The target is a SaV-like protein.

Target sequence: MRKQTDAQAFVAERRTDYVRTFNTPHGEKVMADLAKFCRANESTFHPDPRVHAALEGRREVWLRLRQHMDLSDQELWALFGAPVHQPTQELP

Starting minibinder sequence: MSKAEIFAEYLRRLSNLDLSDAELDEILKEMAEFALYLRDNSDDDSEEGAMNNAFYNILREIVLVYFYFRRGGESDDPELRALVRELAQ

The two are predicted to dock like this:
Amino acid sequence: MRKQTDAQAFVAERRTDYVRTFNTPHGEKVMADLAKFCRANESTFHPDPRVHAALEGRREVWLRLRQHMDLSDQELWALFGAPVHQPTQELP
Amino acid sequence: MSKAEIFAEYLRRLSNLDLSDAELDEILKEMAEFALYLRDNSDDDSEEGAMNNAFYNILREIVLVYFYFRRGGESDDPELRALVRELAQ
């Protein structure tokens, strides 16, 4: 038997932990600090290529966090833990 | 200091783009040790355990980003290398 349920449990646990931690008044302040640090709405360009790469990676941290907070369980599972299945989807 | 304040202070320290490799490695070691402490004290059924796991995952990702992208996956510090290996499991 495949352990698809273990992968689903891992993704659901991370989502649950992020929501419980950050969907709170204090958590939203931490999220704002993280967004600023990660340059969520700003350019990540830097002339030193290693610094530029780190800034890009920081933005990926923010993106992954937002995906866990904002996506439906189905969408999150499709990105991080699920085998392919065939819902009707339209790109935003 | 609360976990959120400790976390925010690490973000502030890492926001300095002029950190030397040695200064960065010291900060990454502190963050990795804190992340592993939080992981080891996570409880899925409690609010504090959920908070610890959330901060652990974010700290882990930031440390790995800096270690691999800013440091090229290399450091003269064997403690940092061991901590990164543990975080990457």

All structures and binding outcomes described here are computed predictions rather than measurements.

## Candidate 1: S15D

What does S15D do in the binder's first helix? Predicted affinity increases greatly. Ser15 only grazes target Phe37, whereas Asp15 packs against that ring and forms a salt bridge with target Arg58. The new charge pair is the likely source of the gain. This candidate becomes the parent sequence, the best design so far and the basis for the next substitution.

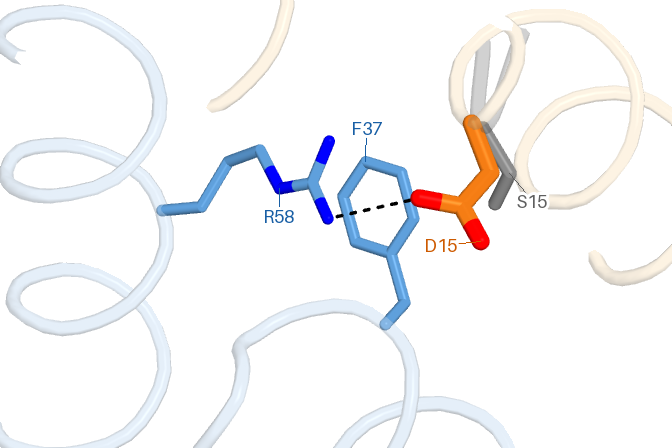
S15D, with the old side chain in gray, the new one in orange, and target Phe37 and Arg58 in blue. Throughout, dashed lines are the polar contacts of just the one model drawn; the text follows the consensus of the predictions, so the two can differ.

## Candidate 2: D15H

How does histidine compare at the same position? D15H is predicted to destabilize the complex severely. His15 has no salt bridge to target Arg58 and scarcely meets target Phe37. A contact gained between binder Ile58 and target Phe22 does not compensate. Histidine is mostly uncharged at neutral pH, which suggests that negative charge is what suits this site. Asp15 stays.

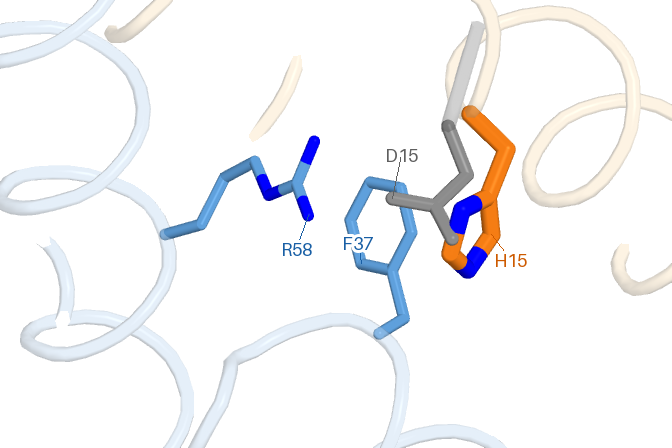
D15H beside target Phe37 and Arg58.

## Candidate 3: N57Y

What happens when N57Y adds an aromatic ring to the binder's third helix? Predicted affinity is essentially unchanged. Asn57 hydrogen bonds to target Arg14 and lies against both Arg14 and Tyr18. Tyrosine keeps the packing and also reaches target Phe10, but gives up the hydrogen bond. The gain and loss may cancel, and the parent sequence keeps Asn57.

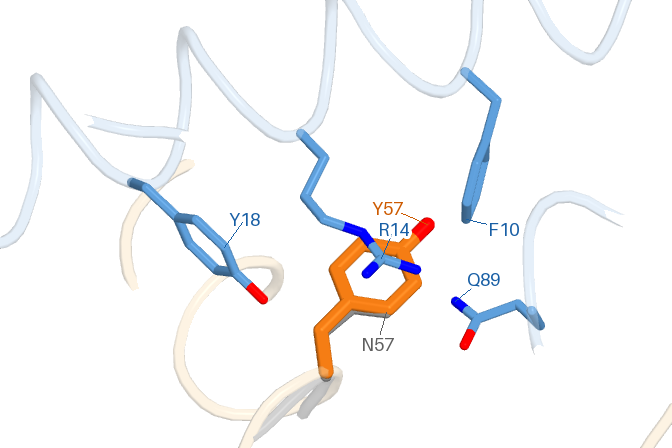
N57Y with target Phe10, Arg14 and Tyr18.

## Candidate 4: A50L

How does a larger side chain fare early in helix 3? A50L is expected to hurt binding. Ala50 rests against target Asp17 and Arg20, and its backbone hydrogen bonds to target Thr21. Leucine retains only the Arg20 contact, and binder Asp15 also loses its packing with target Phe37. The added bulk may shift how the binder sits on this polar patch. Ala50 is retained.

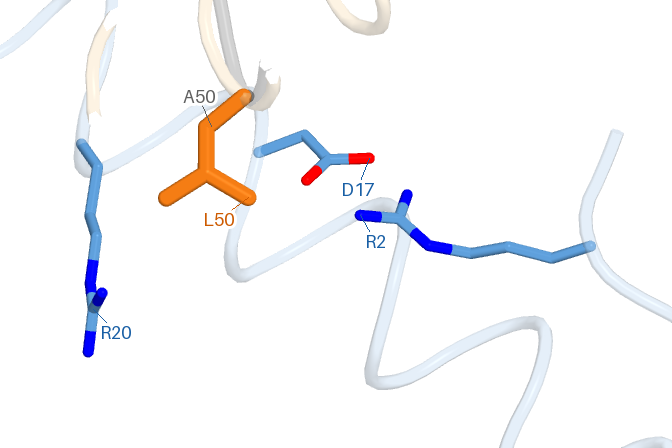
A50L near target Asp17 and Arg20.

## Candidate 5: A8V

What comes of adding two methyl groups to helix 1 with A8V? The substitution is predicted to stabilize the complex. Ala8 hardly reaches target Asp33, while Val8 packs against both Asp33 and target Val30. Valine appears to fill space that alanine leaves open, with Val30 as a suitably nonpolar partner. A8V joins S15D in the parent sequence.

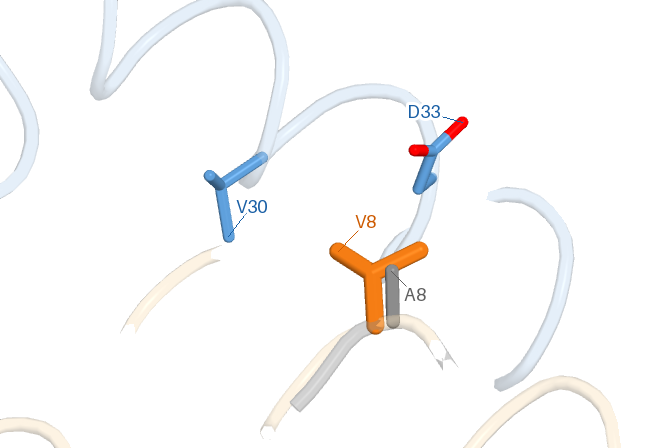
A8V alongside target Val30 and Asp33.

## Candidate 6: M51T

Does it matter if M51T shortens a side chain in helix 3? By the score, this candidate is about level with the parent sequence. Methionine and threonine both lie against target Thr21, so the contact does not seem to need methionine's length. Met51 remains.

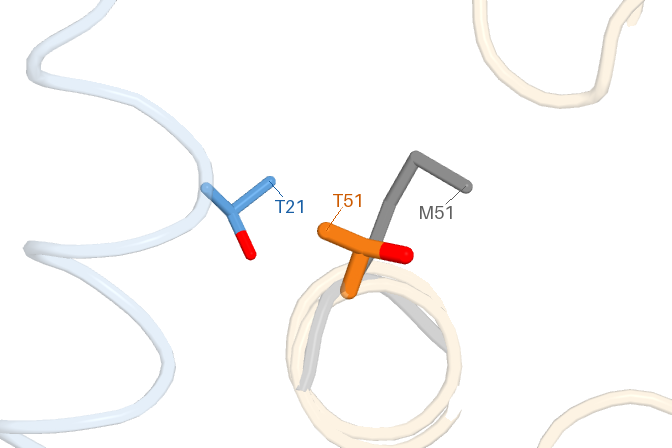
M51T next to target Thr21.

## Candidate 7: E61Q

What is the effect of removing a charge from helix 3 with E61Q? Predicted affinity holds roughly steady. Glu61 forms salt bridges with target Arg14 and Arg64 and packs against target Val61. Glutamine, similar in shape but neutral, keeps only the packing. These salt bridges may contribute little once the cost of pulling charged groups out of water is paid. Glu61 is kept.

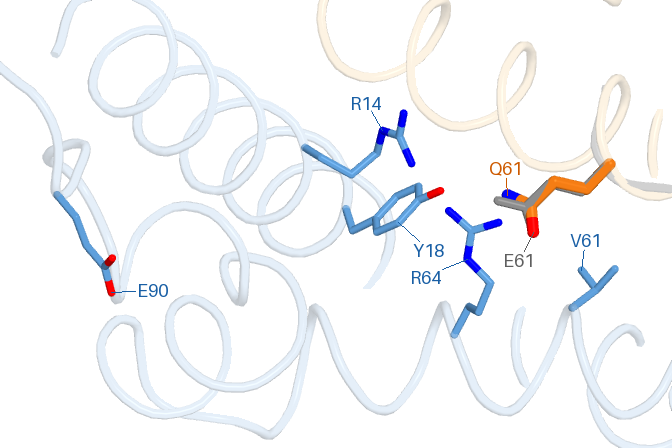
E61Q among target Arg14, Tyr18, Val61 and Arg64.

## Candidate 8: F55L

What follows when F55L trades a ring in helix 3 for a smaller hydrophobic group? It is expected neither to help nor to hurt appreciably. Phe55 contacts target Phe22 and Val30, while leucine merely brushes Phe22. Elsewhere, binder Ala54 gains a contact with target Asp17, and binder Phe7 loses one with target Leu34. The contacts do not explain why the reduced packing costs so little. Phe55 stays.

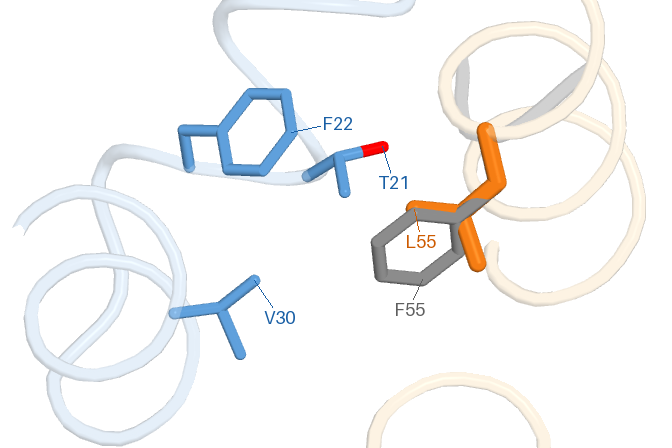
F55L with target Thr21, Phe22 and Val30.

## Candidate 9: Y68R

How does the complex respond to Y68R, late in helix 3? Predicted affinity decreases sharply. Tyr68 lies against Pro92, the target's last residue, but the arginine candidate cannot be placed reliably on the target, so its contacts are unknown. Losing the packing between ring and proline could be responsible, as could adding positive charge near an arginine-rich surface. The parent sequence keeps Tyr68.

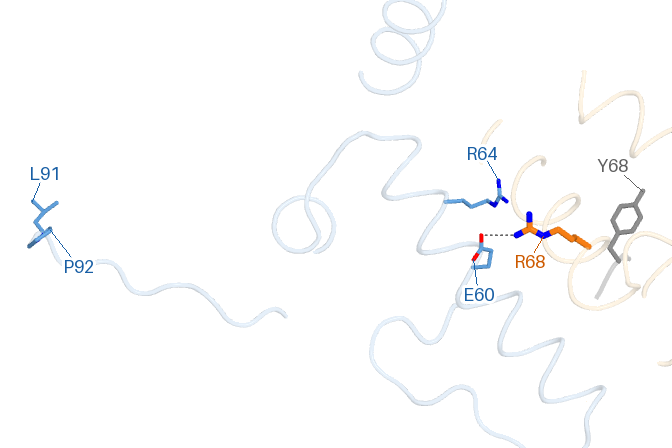
Y68R with target Glu60, Arg64, Leu91 and Pro92.

## Candidate 10: Y66W

What does a larger ring do at position 66 of helix 3? Y66W is far inferior by the score. Tyr66 packs against target Ala54 and Arg58 and hydrogen bonds to that arginine. With tryptophan, no trustworthy bound arrangement emerges. It is bulkier and has no side-chain oxygen to offer Arg58, and either difference might account for the drop. The substitution is set aside.

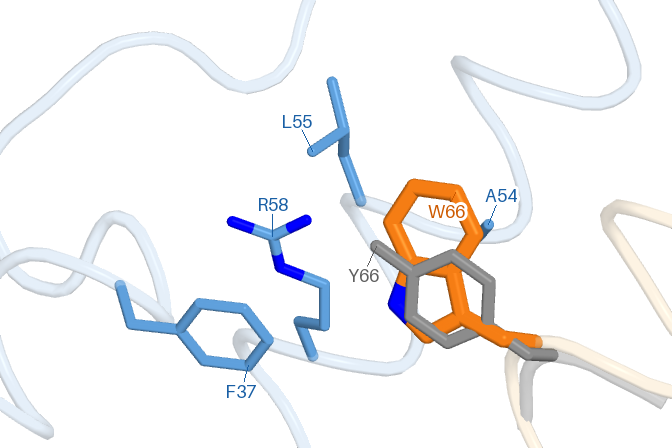
Y66W among target Phe37, Ala54, Leu55 and Arg58.

## Candidate 11: I58E

What if I58E puts a carboxylate in the middle of helix 3? It is expected to hurt binding badly. Ile58 nestles among target Tyr18, Leu34 and Leu65, whereas the way the glutamate candidate would sit is uncertain. Burying a charge in such a hydrophobic patch is usually costly, and that is the probable cause here. Ile58 is retained.

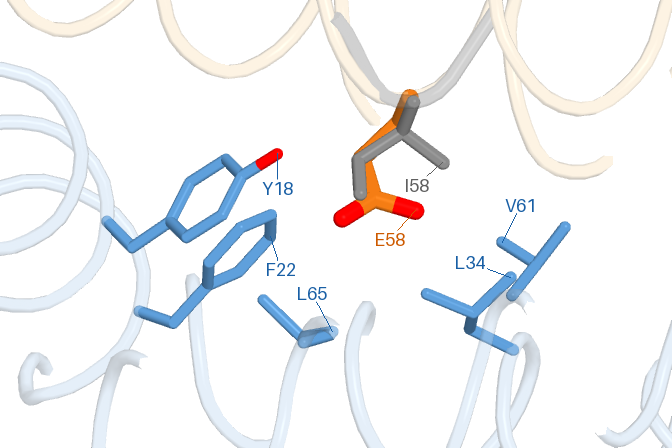
I58E laid onto the parent sequence's pose, with target Tyr18, Phe22, Leu34, Val61 and Leu65.

## Candidate 12: V65E

How does glutamate fare two turns farther along the helix? With V65E, predicted affinity decreases steeply. Val65 fits against target Ala54, Gly57 and Leu91, and glutamate keeps only Gly57. Binder Asn57 also loses its hydrogen bond and packing with target Arg14, and binder Glu61 parts from target Val61. A surface of alanine and glycine lets helices approach closely, which probably leaves little room for a long, charged side chain. Val65 stays.

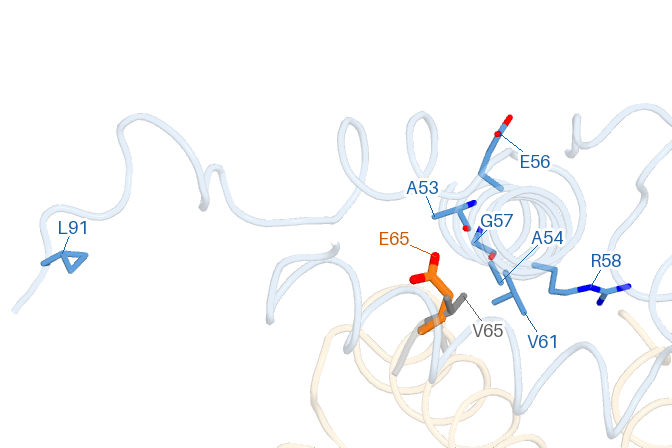
V65E with target Ala54, Gly57, Val61 and Leu91.

## Candidate 13: Y66D

What happens when Y66D replaces the ring at position 66 with a short acid? It is expected to help binding. Tyrosine's packing against target Ala54 and Arg58, along with its hydrogen bond, gives way to a salt bridge with Arg58. Taken with the tryptophan result, this suggests that pairing with the arginine matters more here than aromatic bulk.

Other shifts may contribute. Binder Asp15 gains a salt bridge to target Arg39, binder Ala54 meets target Asp17, and binder Phe69 exchanges target Gly57 for target Ala54. Binder Phe55 and Ile62 lose contact with target Val30 and Val61, respectively. The parent sequence now carries A8V, S15D and Y66D.

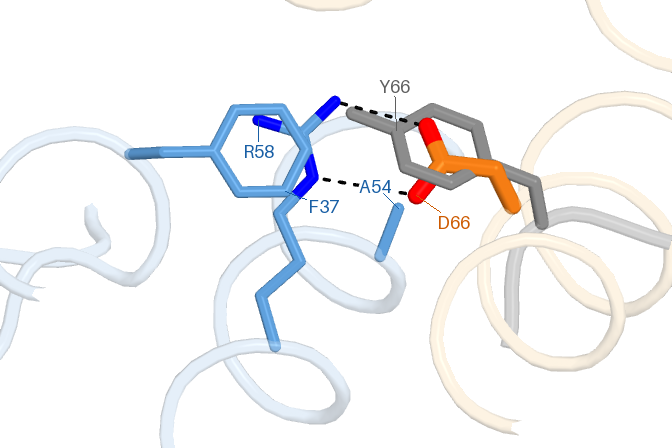
Y66D beside target Phe37, Ala54 and Arg58.

## Candidate 14: L17F

What does L17F do in the loop after the binder's first helix? The predicted stability of the complex is much the same. Leu17 touches target Val51, and phenylalanine extends that contact to target Leu55 and Arg58. Binder Phe55 also regains target Val30. Why the extra packing brings no clear benefit is not evident from the contacts. Leu17 remains.

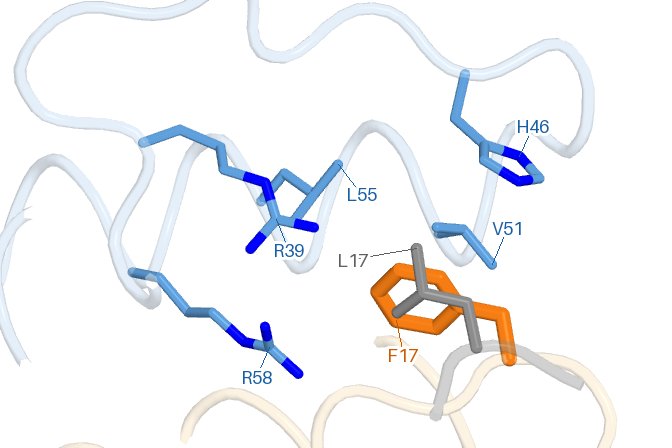
L17F near target Val51, Leu55 and Arg58.

## Candidate 15: E61Q

How does E61Q behave now that the parent sequence includes Asp66? Again, predicted affinity shows no clear change. Glutamine preserves the packing against target Val61 and gives up the salt bridge with target Arg64. The same outcome in two backgrounds strengthens the inference that this charge is dispensable. With no advantage to switching, Glu61 stays.

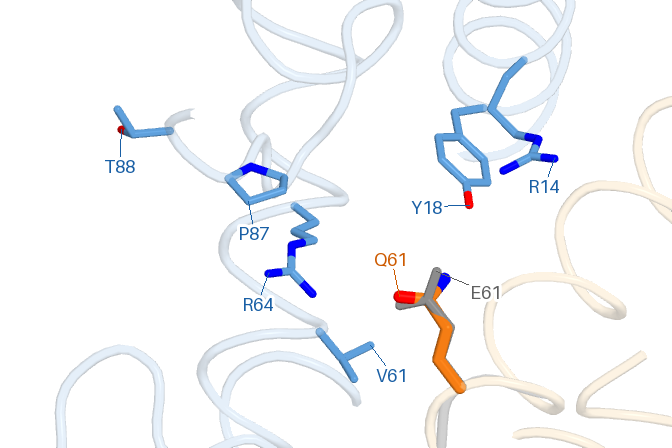
E61Q with target Arg14, Tyr18, Val61 and Arg64.

## Candidate 16: A50P

What is the result of placing proline early in helix 3? A50P roughly ties with the parent sequence by the score. Both alanine and proline rest against target Asp17. Proline is compact and often tolerated in a helix's first turn, which may explain why it is accommodated where leucine is not. Ala50 is kept.

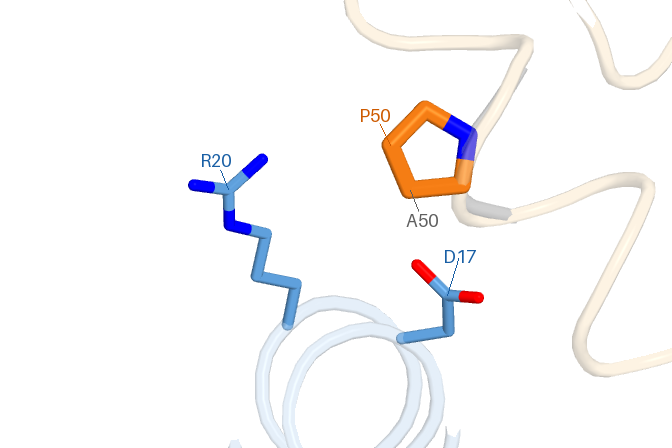
A50P beside target Asp17 and Arg20.

## What the target wants from a binder

The best design overall is candidate 13, which combines A8V, S15D and Y66D. Its predicted affinity is far above that of the starting design, and its interface is modelled with confidence.

Final sequence: MSKAEIFVEYLRRLDNLDLSDAELDEILKEMAEFALYLRDNSDDDSEEGAMNNAFYNILREIVLVDFYFRRGGESDDPELRALVRELAQ

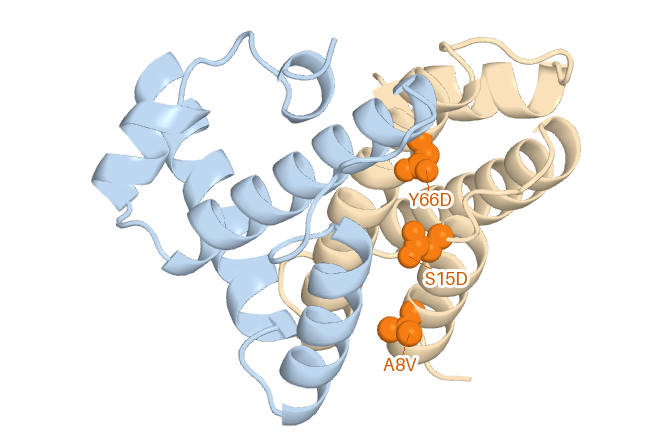
The whole final complex, with the target in pale blue, the binder in pale orange and the side chains that differ from the start as orange spheres.

The predictions favor a hydrophobic center built from binder helices 1 and 3. Ile58 sits among target Tyr18, Leu34 and Leu65, and compact Val65 fits against target Ala54 and Gly57. At position 8, valine is preferred to alanine, apparently because it reaches target Val30 and Asp33. Binder Leu11, Leu14 and Ile62 cover target Phe37, though no substitution tests their importance.

Beside this center, the predictions favor aspartate at binder positions 15 and 66. Both pair with target Arg58, and Asp15 also reaches target Arg39. Other contacts are more negotiable: the charge at binder position 61 can be removed with little predicted effect, and the substitutions tried at 17, 51, 55 and 57 are about neutral.

The predictions also favor keeping position 50 compact and retaining Tyr68. The choices they point to avoiding are glutamate at the nonpolar positions 58 and 65, histidine in place of Asp15, leucine at 50, tryptophan at 66 and arginine at 68.